# A minibinder against a RimI-like acetylase

The binder covered a mixed surface on its target, the ribosomal protein S18 acetylase RimI-like enzyme from Micrococcales. The site spanned several strands, one side of a helix and the neighbouring loops, with hydrophobic patches set among charged side chains.

Target sequence: MPALPSARIRPASVLDAAALARVHQQGWRETYRDRVPETVYTERDHTLEGQWAARLADPGDTHTWIAERDGEAVGLASARATGPGQVRPLELTLLYVLAAEQGRRTGLHLLRLAVGDAPCFLWVVEDNDRAVAFYRRQGFELDGARREQAAHGLLPEVRMVR

Starting binder, 68 residues: MDAAERRLWRLIGVIDEILRQAFGEARIVIPLSVLREARAVLRPYRDEPEYRERYESLDRLVRELERE

Structure prediction before any mutation:
Amino acid sequence: MPALPSARIRPASVLDAAALARVHQQGWRETYRDRVPETVYTERDHTLEGQWAARLADPGDTHTWIAERDGEAVGLASARATGPGQVRPLELTLLYVLAAEQGRRTGLHLLRLAVGDAPCFLWVVEDNDRAVAFYRRQGFELDGARREQAAHGLLPEVRMVR
Amino acid sequence: MDAAERRLWRLIGVIDEILRQAFGEARIVIPLSVLREARAVLRPYRDEPEYRERYESLDRLVRELERE
């Protein structure tokens, strides 16, 4: 069976704020569905584009990649260089691929562009078995750290390191 | 962290991917403008053992694509 063509992946720019917000919010809804209260989603509908615009205008130690298919954003990844005292020098902070794009290696390609082969870490919702399996295939392993964040509807997260 | 180190981290994935593509392992479509930027970021390090092969592979790729 012939492989589907790869999505085009490029660094995000300030002009991408709306597209990144859409992918980020849709990725959340597809991943967490009714496990996150609807009020969390509706509040994010109003704030997320502004947050992206601010980050893209002043990214600091963060960088963001956007994946496109036929001119439409279908995925994103963000990473940041960390400071002293962190378990690794680089953190994968976001990785979302819309459901219709999944199974086309776009997530793998986004991960590779965001963090390369560098030692890095990430936080993933504890019972997201698909994401954990994906990261394990990429050399990440759970290190025992666990957290809860209000911004994620208090879903518990676990840290994976490579 | 200084600006040079920040630019290196921003493009670490491109830098590492060039070696994967040279060995036929990956097929990520990366725009020419991004490849040129990565080459520019690597140029100061081109004589260091850690980065020499990456720089040479990246420079070769950019030159080939510019000829097309």

All complexes were modelled, and each effect on binding was inferred from how the predicted interface scored, not from experiment. At the start, the binder's first helix made most of the contacts, while a later loop and the third helix extended the footprint. Each trial was built on the best design so far, called the current lead.

## Trial 1

Leu11Tyr and Glu17Thr, both in the binder's first helix, together scored above the starting design and were carried forward. Glu17 had only grazed target Arg112, whereas the shorter Thr17 rested against target Leu113, a plausible partner for its methyl group. Tyr11 gave up the leucine's contact with target Trp65. The pose also shifted, and binder Arg6 gained a hydrogen bond to the backbone of target Thr82, so the benefit may have been partly indirect.

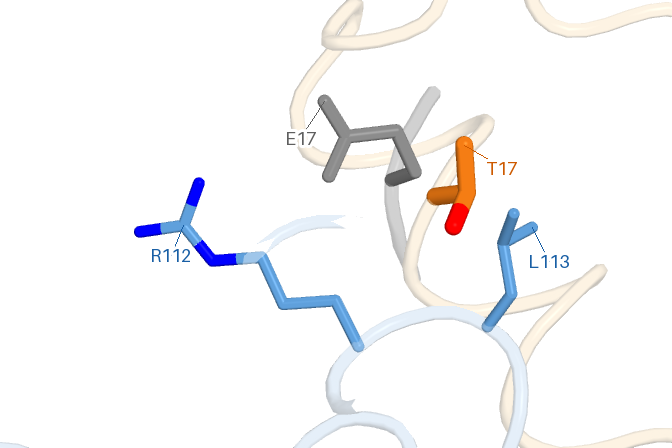
Glu17Thr, with the old side chain in gray, the new one in orange, and target Arg112 and Leu113 in blue. Each close-up shows one of several predicted models, with close polar atoms joined by dashes; the text goes by what most predictions agree on, which may be fewer bonds.

## Trial 2

With Gly13Ser in the first helix and Pro31Phe in the loop, the design scored far below the current lead. No reliable pose emerged. Gly13 had lain just within reach of target Arg112, Leu113, Val115 and Gly116, and Pro31 had rested on target Pro11. Serine may have crowded a close approach, or phenylalanine may have reshaped the loop.

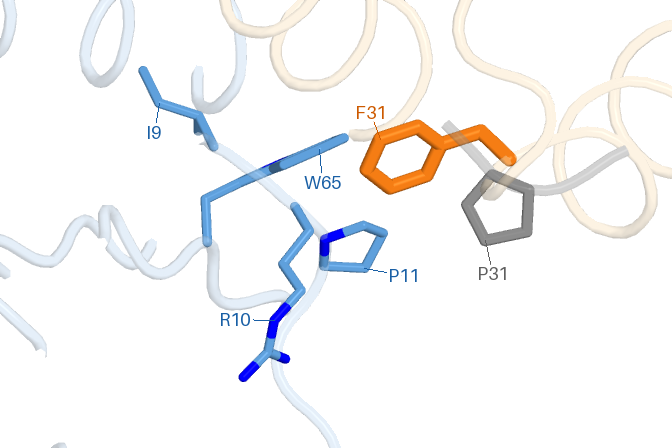
Pro31Phe, overlaid on the earlier pose, near target Arg10, Pro11 and Trp65.

## Trial 3

Gly13Arg with Asp16Leu scored far below the current lead, and the binder could not be placed with confidence. Asp16 had lain against target Gly116 and Asp117, hydrogen bonding to the latter's backbone despite their shared charge. A leucine side chain cannot make that bond, and arginine added considerable bulk one helical turn away. Either could have been responsible.

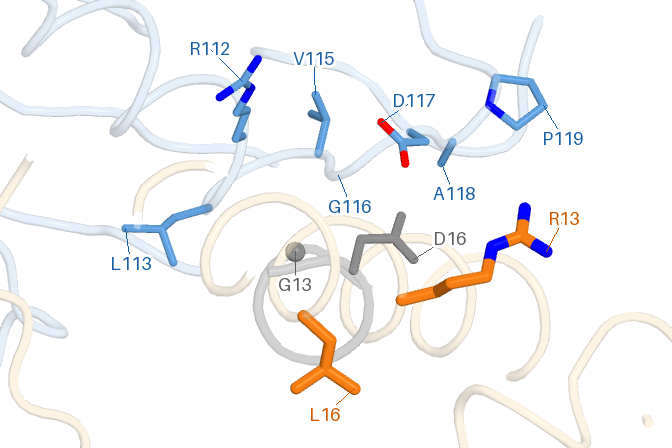
Gly13Arg and Asp16Leu, overlaid on the earlier pose, beside target Arg112, Gly116 and Asp117.

## Trial 4

The first-helix pair Arg6Ser and Arg10Ile scored below the current lead. Arg6 had formed a salt bridge with target Asp61, leaned on Ala81 and bonded to the Thr82 backbone, while serine merely brushed Asp61 and Ala81. Ile10 kept the contact with target His63, added a backbone hydrogen bond there and reached Asp61. The lost Arg6 interactions therefore seemed the likelier cost.

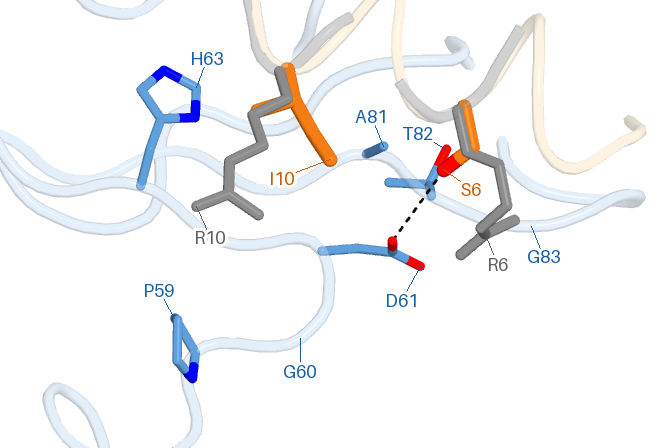
Arg6Ser and Arg10Ile facing target Asp61, His63, Ala81 and Thr82.

## Trial 5

Arg6Trp, combined with Glu25Ser in the second helix, scored far below the current lead. Tryptophan spread across target Gly60, Asp61, Thr62 and Ala81 but lacked arginine's salt bridge and hydrogen bond. Ser25 lost the glutamate's salt bridge to target Arg112 and a backbone hydrogen bond with target Ser6. Broader packing apparently did not compensate for these polar interactions.

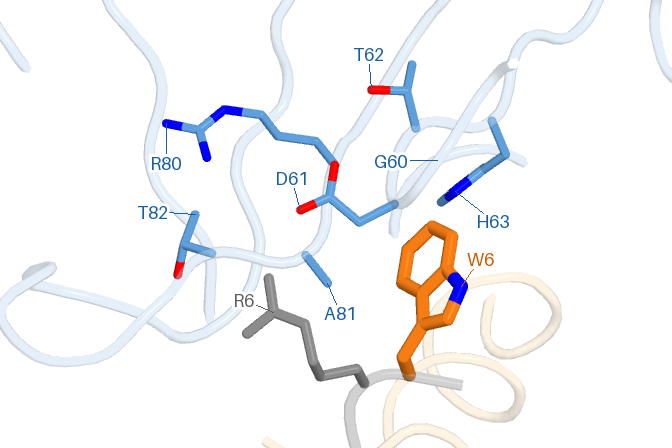
Arg6Trp against target Gly60, Asp61, Thr62 and Ala81.

## Trial 6

Trp9Leu and Gly13Asp gave a score far below the current lead's, with no dependable pose. Trp9 had covered a hydrophobic patch of target Pro89, Leu90 and Ala118, which leucine might fill less well. Aspartate would have put both bulk and negative charge where the helix passed close to the target.

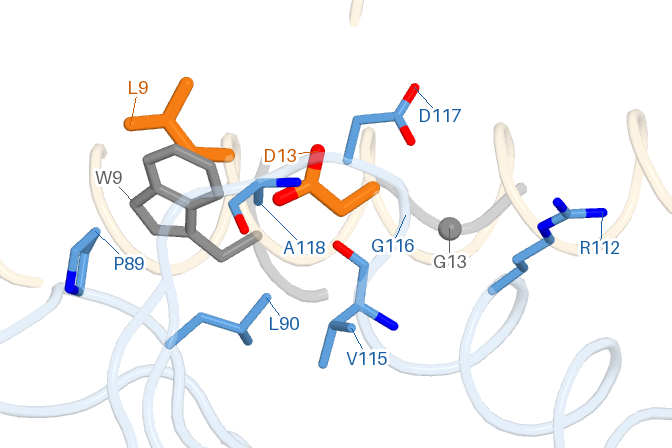
Trp9Leu and Gly13Asp, overlaid on the earlier pose, near target Pro89, Leu90, Gly116 and Ala118.

## Trial 7

The variant carrying Ile12Leu and Val14Ser scored far below the current lead, and its placement was uncertain. In the lead's first helix, Ile12 had nestled against target Val115 and Ala118, and Val14 against target Trp65. Leucine branches at a different carbon, and serine offers an aromatic ring little nonpolar surface, so both contacts may have suffered.

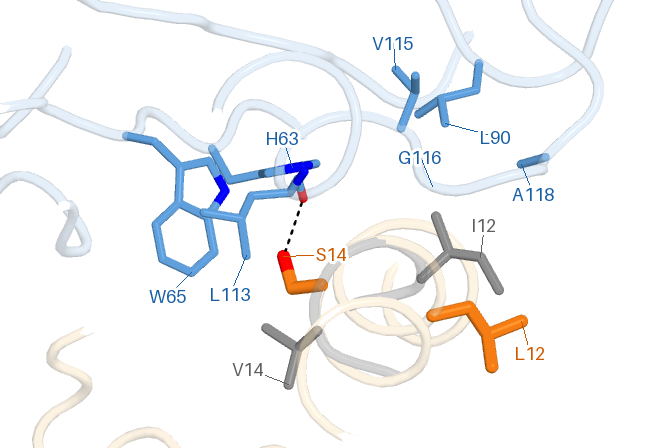
Ile12Leu and Val14Ser with target Trp65, Val115 and Ala118.

## Trial 8

Thr17Ile plus the loop substitution Val29Tyr scored below the current lead. Although more hydrophobic, Ile17 lost target Leu113 and only skimmed Arg112. Tyr29 still lay against target Arg8, but the main-chain hydrogen bond to target Ile9 disappeared. Valine favors an extended backbone, which may have helped the loop pair with that strand.

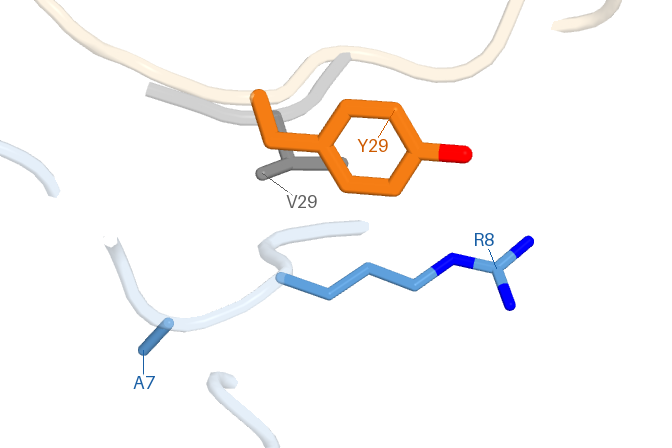
Val29Tyr near target Ala7 and Arg8, with the old binder overlaid on the new pose.

## Trial 9

Arg10Leu and Arg20Ile, both in the first helix, put the score far below the current lead's. Leu10 left target His63 for Asp61, Thr62 and Arg80. Ile20 made no lasting contact, where arginine had formed a salt bridge with target Asp117. Binder Arg6 also lost its bridge to target Asp61, suggesting that charge pairing had weakened at both ends of the helix.

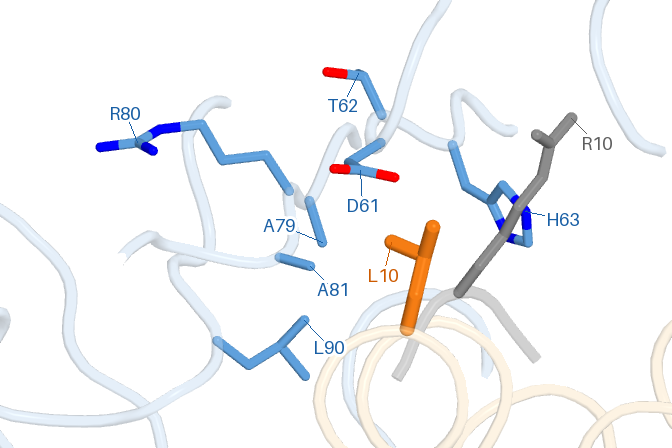
Arg10Leu among target Asp61, Thr62, His63 and Arg80.

## Trial 10

Trp9Tyr together with Arg27Gly scored above the current lead, and both were kept. Tyrosine preserved the contacts with target Pro89, Leu90 and Ala118. In the binder's loop, Gly27 retained the main-chain hydrogen bond to target Ile9 while removing a positive charge beside target Arg8. Relief of that repulsion was a plausible explanation, though neither substitution was tested alone.

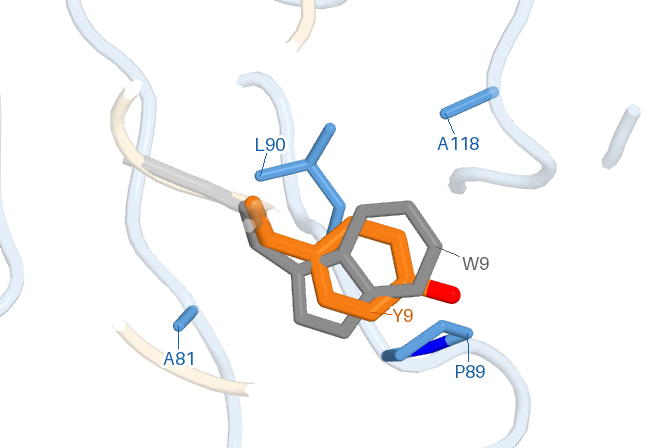
Trp9Tyr beside target Ala81, Pro89, Leu90 and Ala118.

## Trial 11

Arg6Tyr and Arg20Val scored far below the new lead. Tyr6 touched target Asp61 and Ala81 without arginine's polar bonds, and Val20 found no stable partner, so the salt bridges to target Asp61 and Asp117 were gone. Binder Tyr9 and Ile12 also lost target Ala118, as though the arginines had helped seat the hydrophobic residues between them.

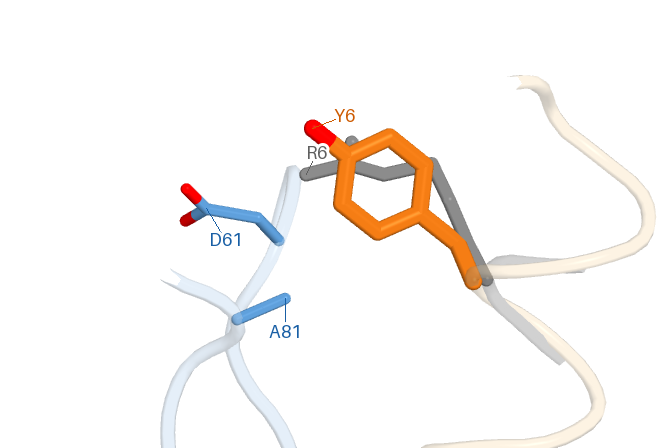
Arg6Tyr near target Asp61 and Ala81, with the old binder overlaid on the new pose.

## Trial 12

When Asp16Leu and Val29Tyr were combined, the design scored far below the current lead and had no trustworthy pose. Both original residues had hydrogen bonded to the target's backbone, Asp16 at target Asp117 and Val29 at target Ile9. The pair may thus have loosened helix and loop at once.

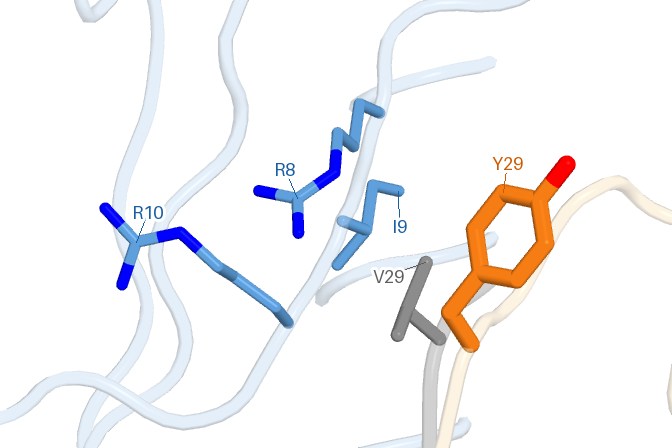
Val29Tyr, overlaid on the earlier pose, alongside target Arg8, Ile9 and Arg10.

## Trial 13

Ile12Leu with Gly13Glu scored far below the current lead, leaving the pose unresolved. Leucine may have disturbed the fit against target Val115 and Ala118. However, serine, arginine, aspartate and glutamate at binder position 13 had now all accompanied an unreliable pose. That suggested a lack of space regardless of charge, although each came with another substitution.

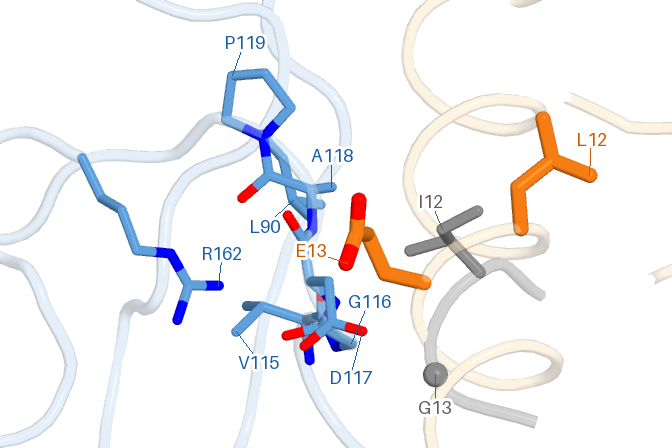
Ile12Leu and Gly13Glu, overlaid on the earlier pose, near target Val115, Gly116, Asp117 and Ala118.

## Trial 14

Arg20Lys and Glu25Ser scored below the current lead. Lysine kept the salt bridge to target Asp117 and, like arginine, sat near the positive target Arg112. Ser25 lost what was by then only a glancing contact with target Ser6, and binder Ala26 came away from target His109. These modest changes did not clearly explain the result.

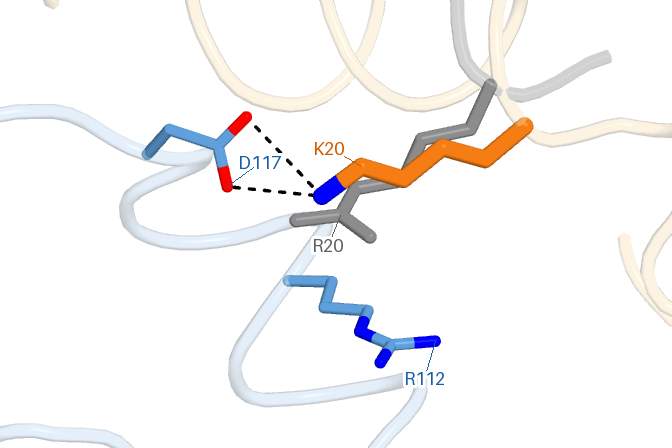
Arg20Lys with target Arg112 and Asp117.

## Trial 15

Tyr9Phe and Thr17Val, each removing a hydroxyl from the first helix, scored far below the current lead. Val17 still met target Leu113, and Phe9 kept target Pro89 and Leu90, but both Phe9 and binder Ile12 lost target Ala118. The helix may have sat differently. Neither hydroxyl had shown a hydrogen bond to the target, so the size of the drop remained unexplained.

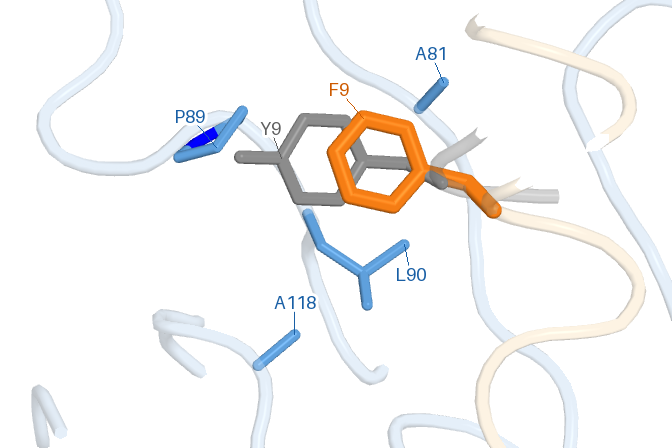
Tyr9Phe beside target Pro89, Leu90 and Ala118.

## Trial 16

With Glu25Lys and Gly27Ala, the score fell far below the current lead's. Lys25 made no persistent contact, and Ala27 exchanged the main-chain bond to target Ile9 for a backbone bond with target Ser6. Binder Ile28 also bonded to Ser6, while Tyr9 and Ile12 lost target Ala118. The loop seemed to have slipped along the strand, with effects reaching the first helix.

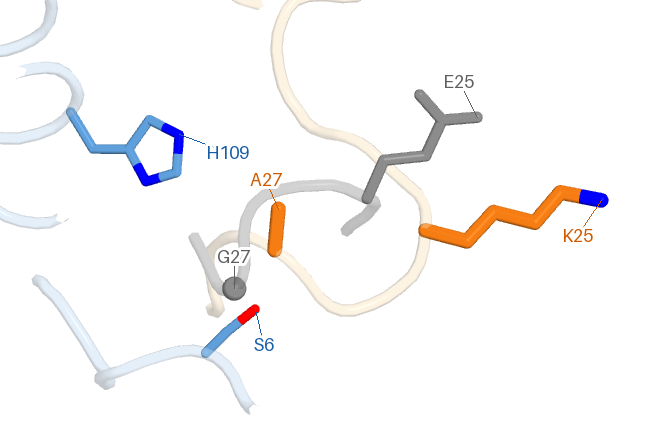
Glu25Lys and Gly27Ala near target Ser6 and His109, with the old binder overlaid on the new pose.

## Trial 17

Arg10Lys and Ile18Val, both in the first helix, scored above the current lead and were adopted. Lys10 stayed against target His63 and added a hydrogen bond to the backbone of target Gly60, whose carbonyl would suit its amino group. That bond was the most visible gain. Binder position 18 had no consistent target contact before or after, though an effect within the binder remained possible.

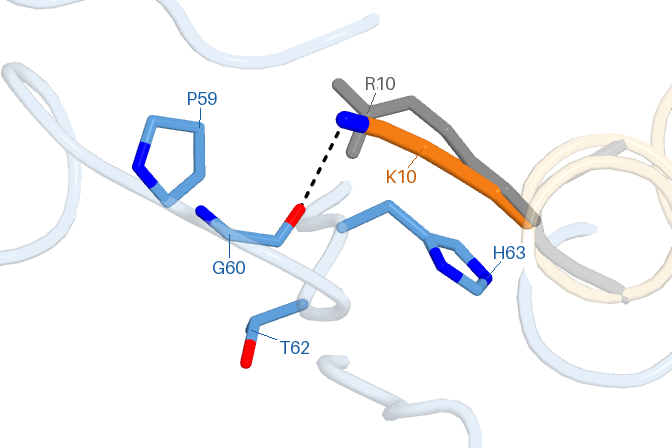
Arg10Lys with target Pro59, Gly60, Thr62 and His63.

## Trial 18

Lys10His paired with Ile12Val scored below the current lead. The shorter, largely neutral histidine retained target His63 but lost the bond to Gly60. Val12 still touched target Val115 and Ala118, with less nonpolar surface to offer. Either the missing bond or a looser fit could have contributed.

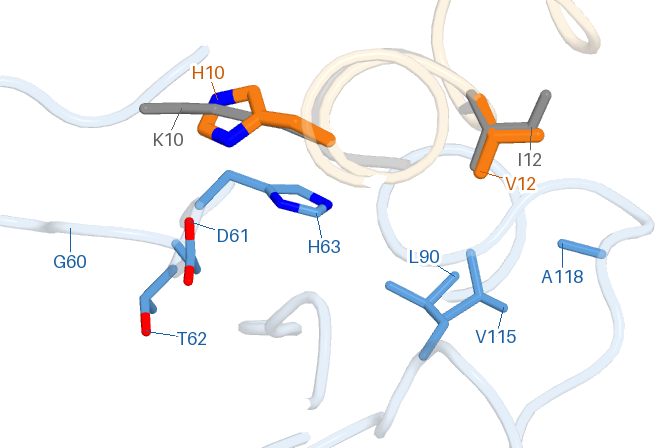
Lys10His and Ile12Val with target Gly60, His63, Val115 and Ala118.

## What this target wants from a binder

The best design came from trial 17 and carried Trp9Tyr, Arg10Lys, Leu11Tyr, Glu17Thr, Ile18Val and Arg27Gly. It scored far above the start, with a confidently predicted interface.

Final binder: MDAAERRLYKYIGVIDTVLRQAFGEAGIVIPLSVLREARAVLRPYRDEPEYRERYESLDRLVRELERE

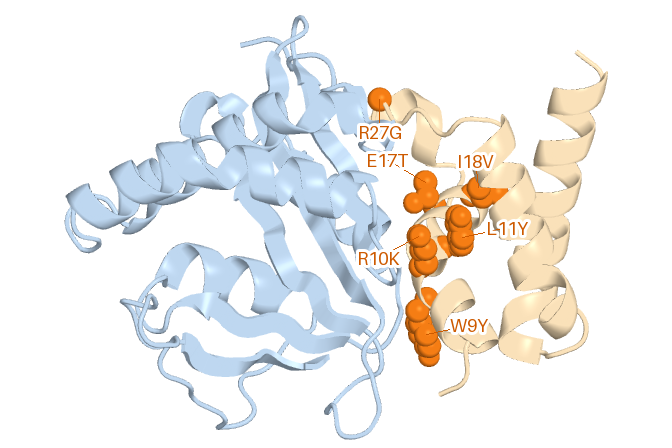
The final complex, with the target in pale blue, the binder in pale orange and the substituted side chains as orange spheres.

Because substitutions came in pairs, preferences at single positions remained inferences. The predictions favored a first helix with Arg6 and Arg20 paired to target Asp61 and Asp117, and with Lys10 and Asp16 hydrogen bonding to the target's backbone. For packing, they favored Tyr9 on target Pro89, Leu90 and Ala118, Ile12 on target Val115 and Ala118, Val14 on target Trp65, and Thr17 on target Leu113. Binder position 13 appeared to need glycine. In the loop, Gly27 and Val29 supported main-chain pairing with target Ile9.

The predictions argued against adding a side chain at binder position 13, neutralizing the salt-bridging arginines, putting leucine at position 16 or disturbing the loop's backbone pairing, and possibly against a positive charge beside target Arg8. Even conservative pairs often scored lower, suggesting that this surface rewarded exact shape and well-placed polar groups more than added hydrophobicity.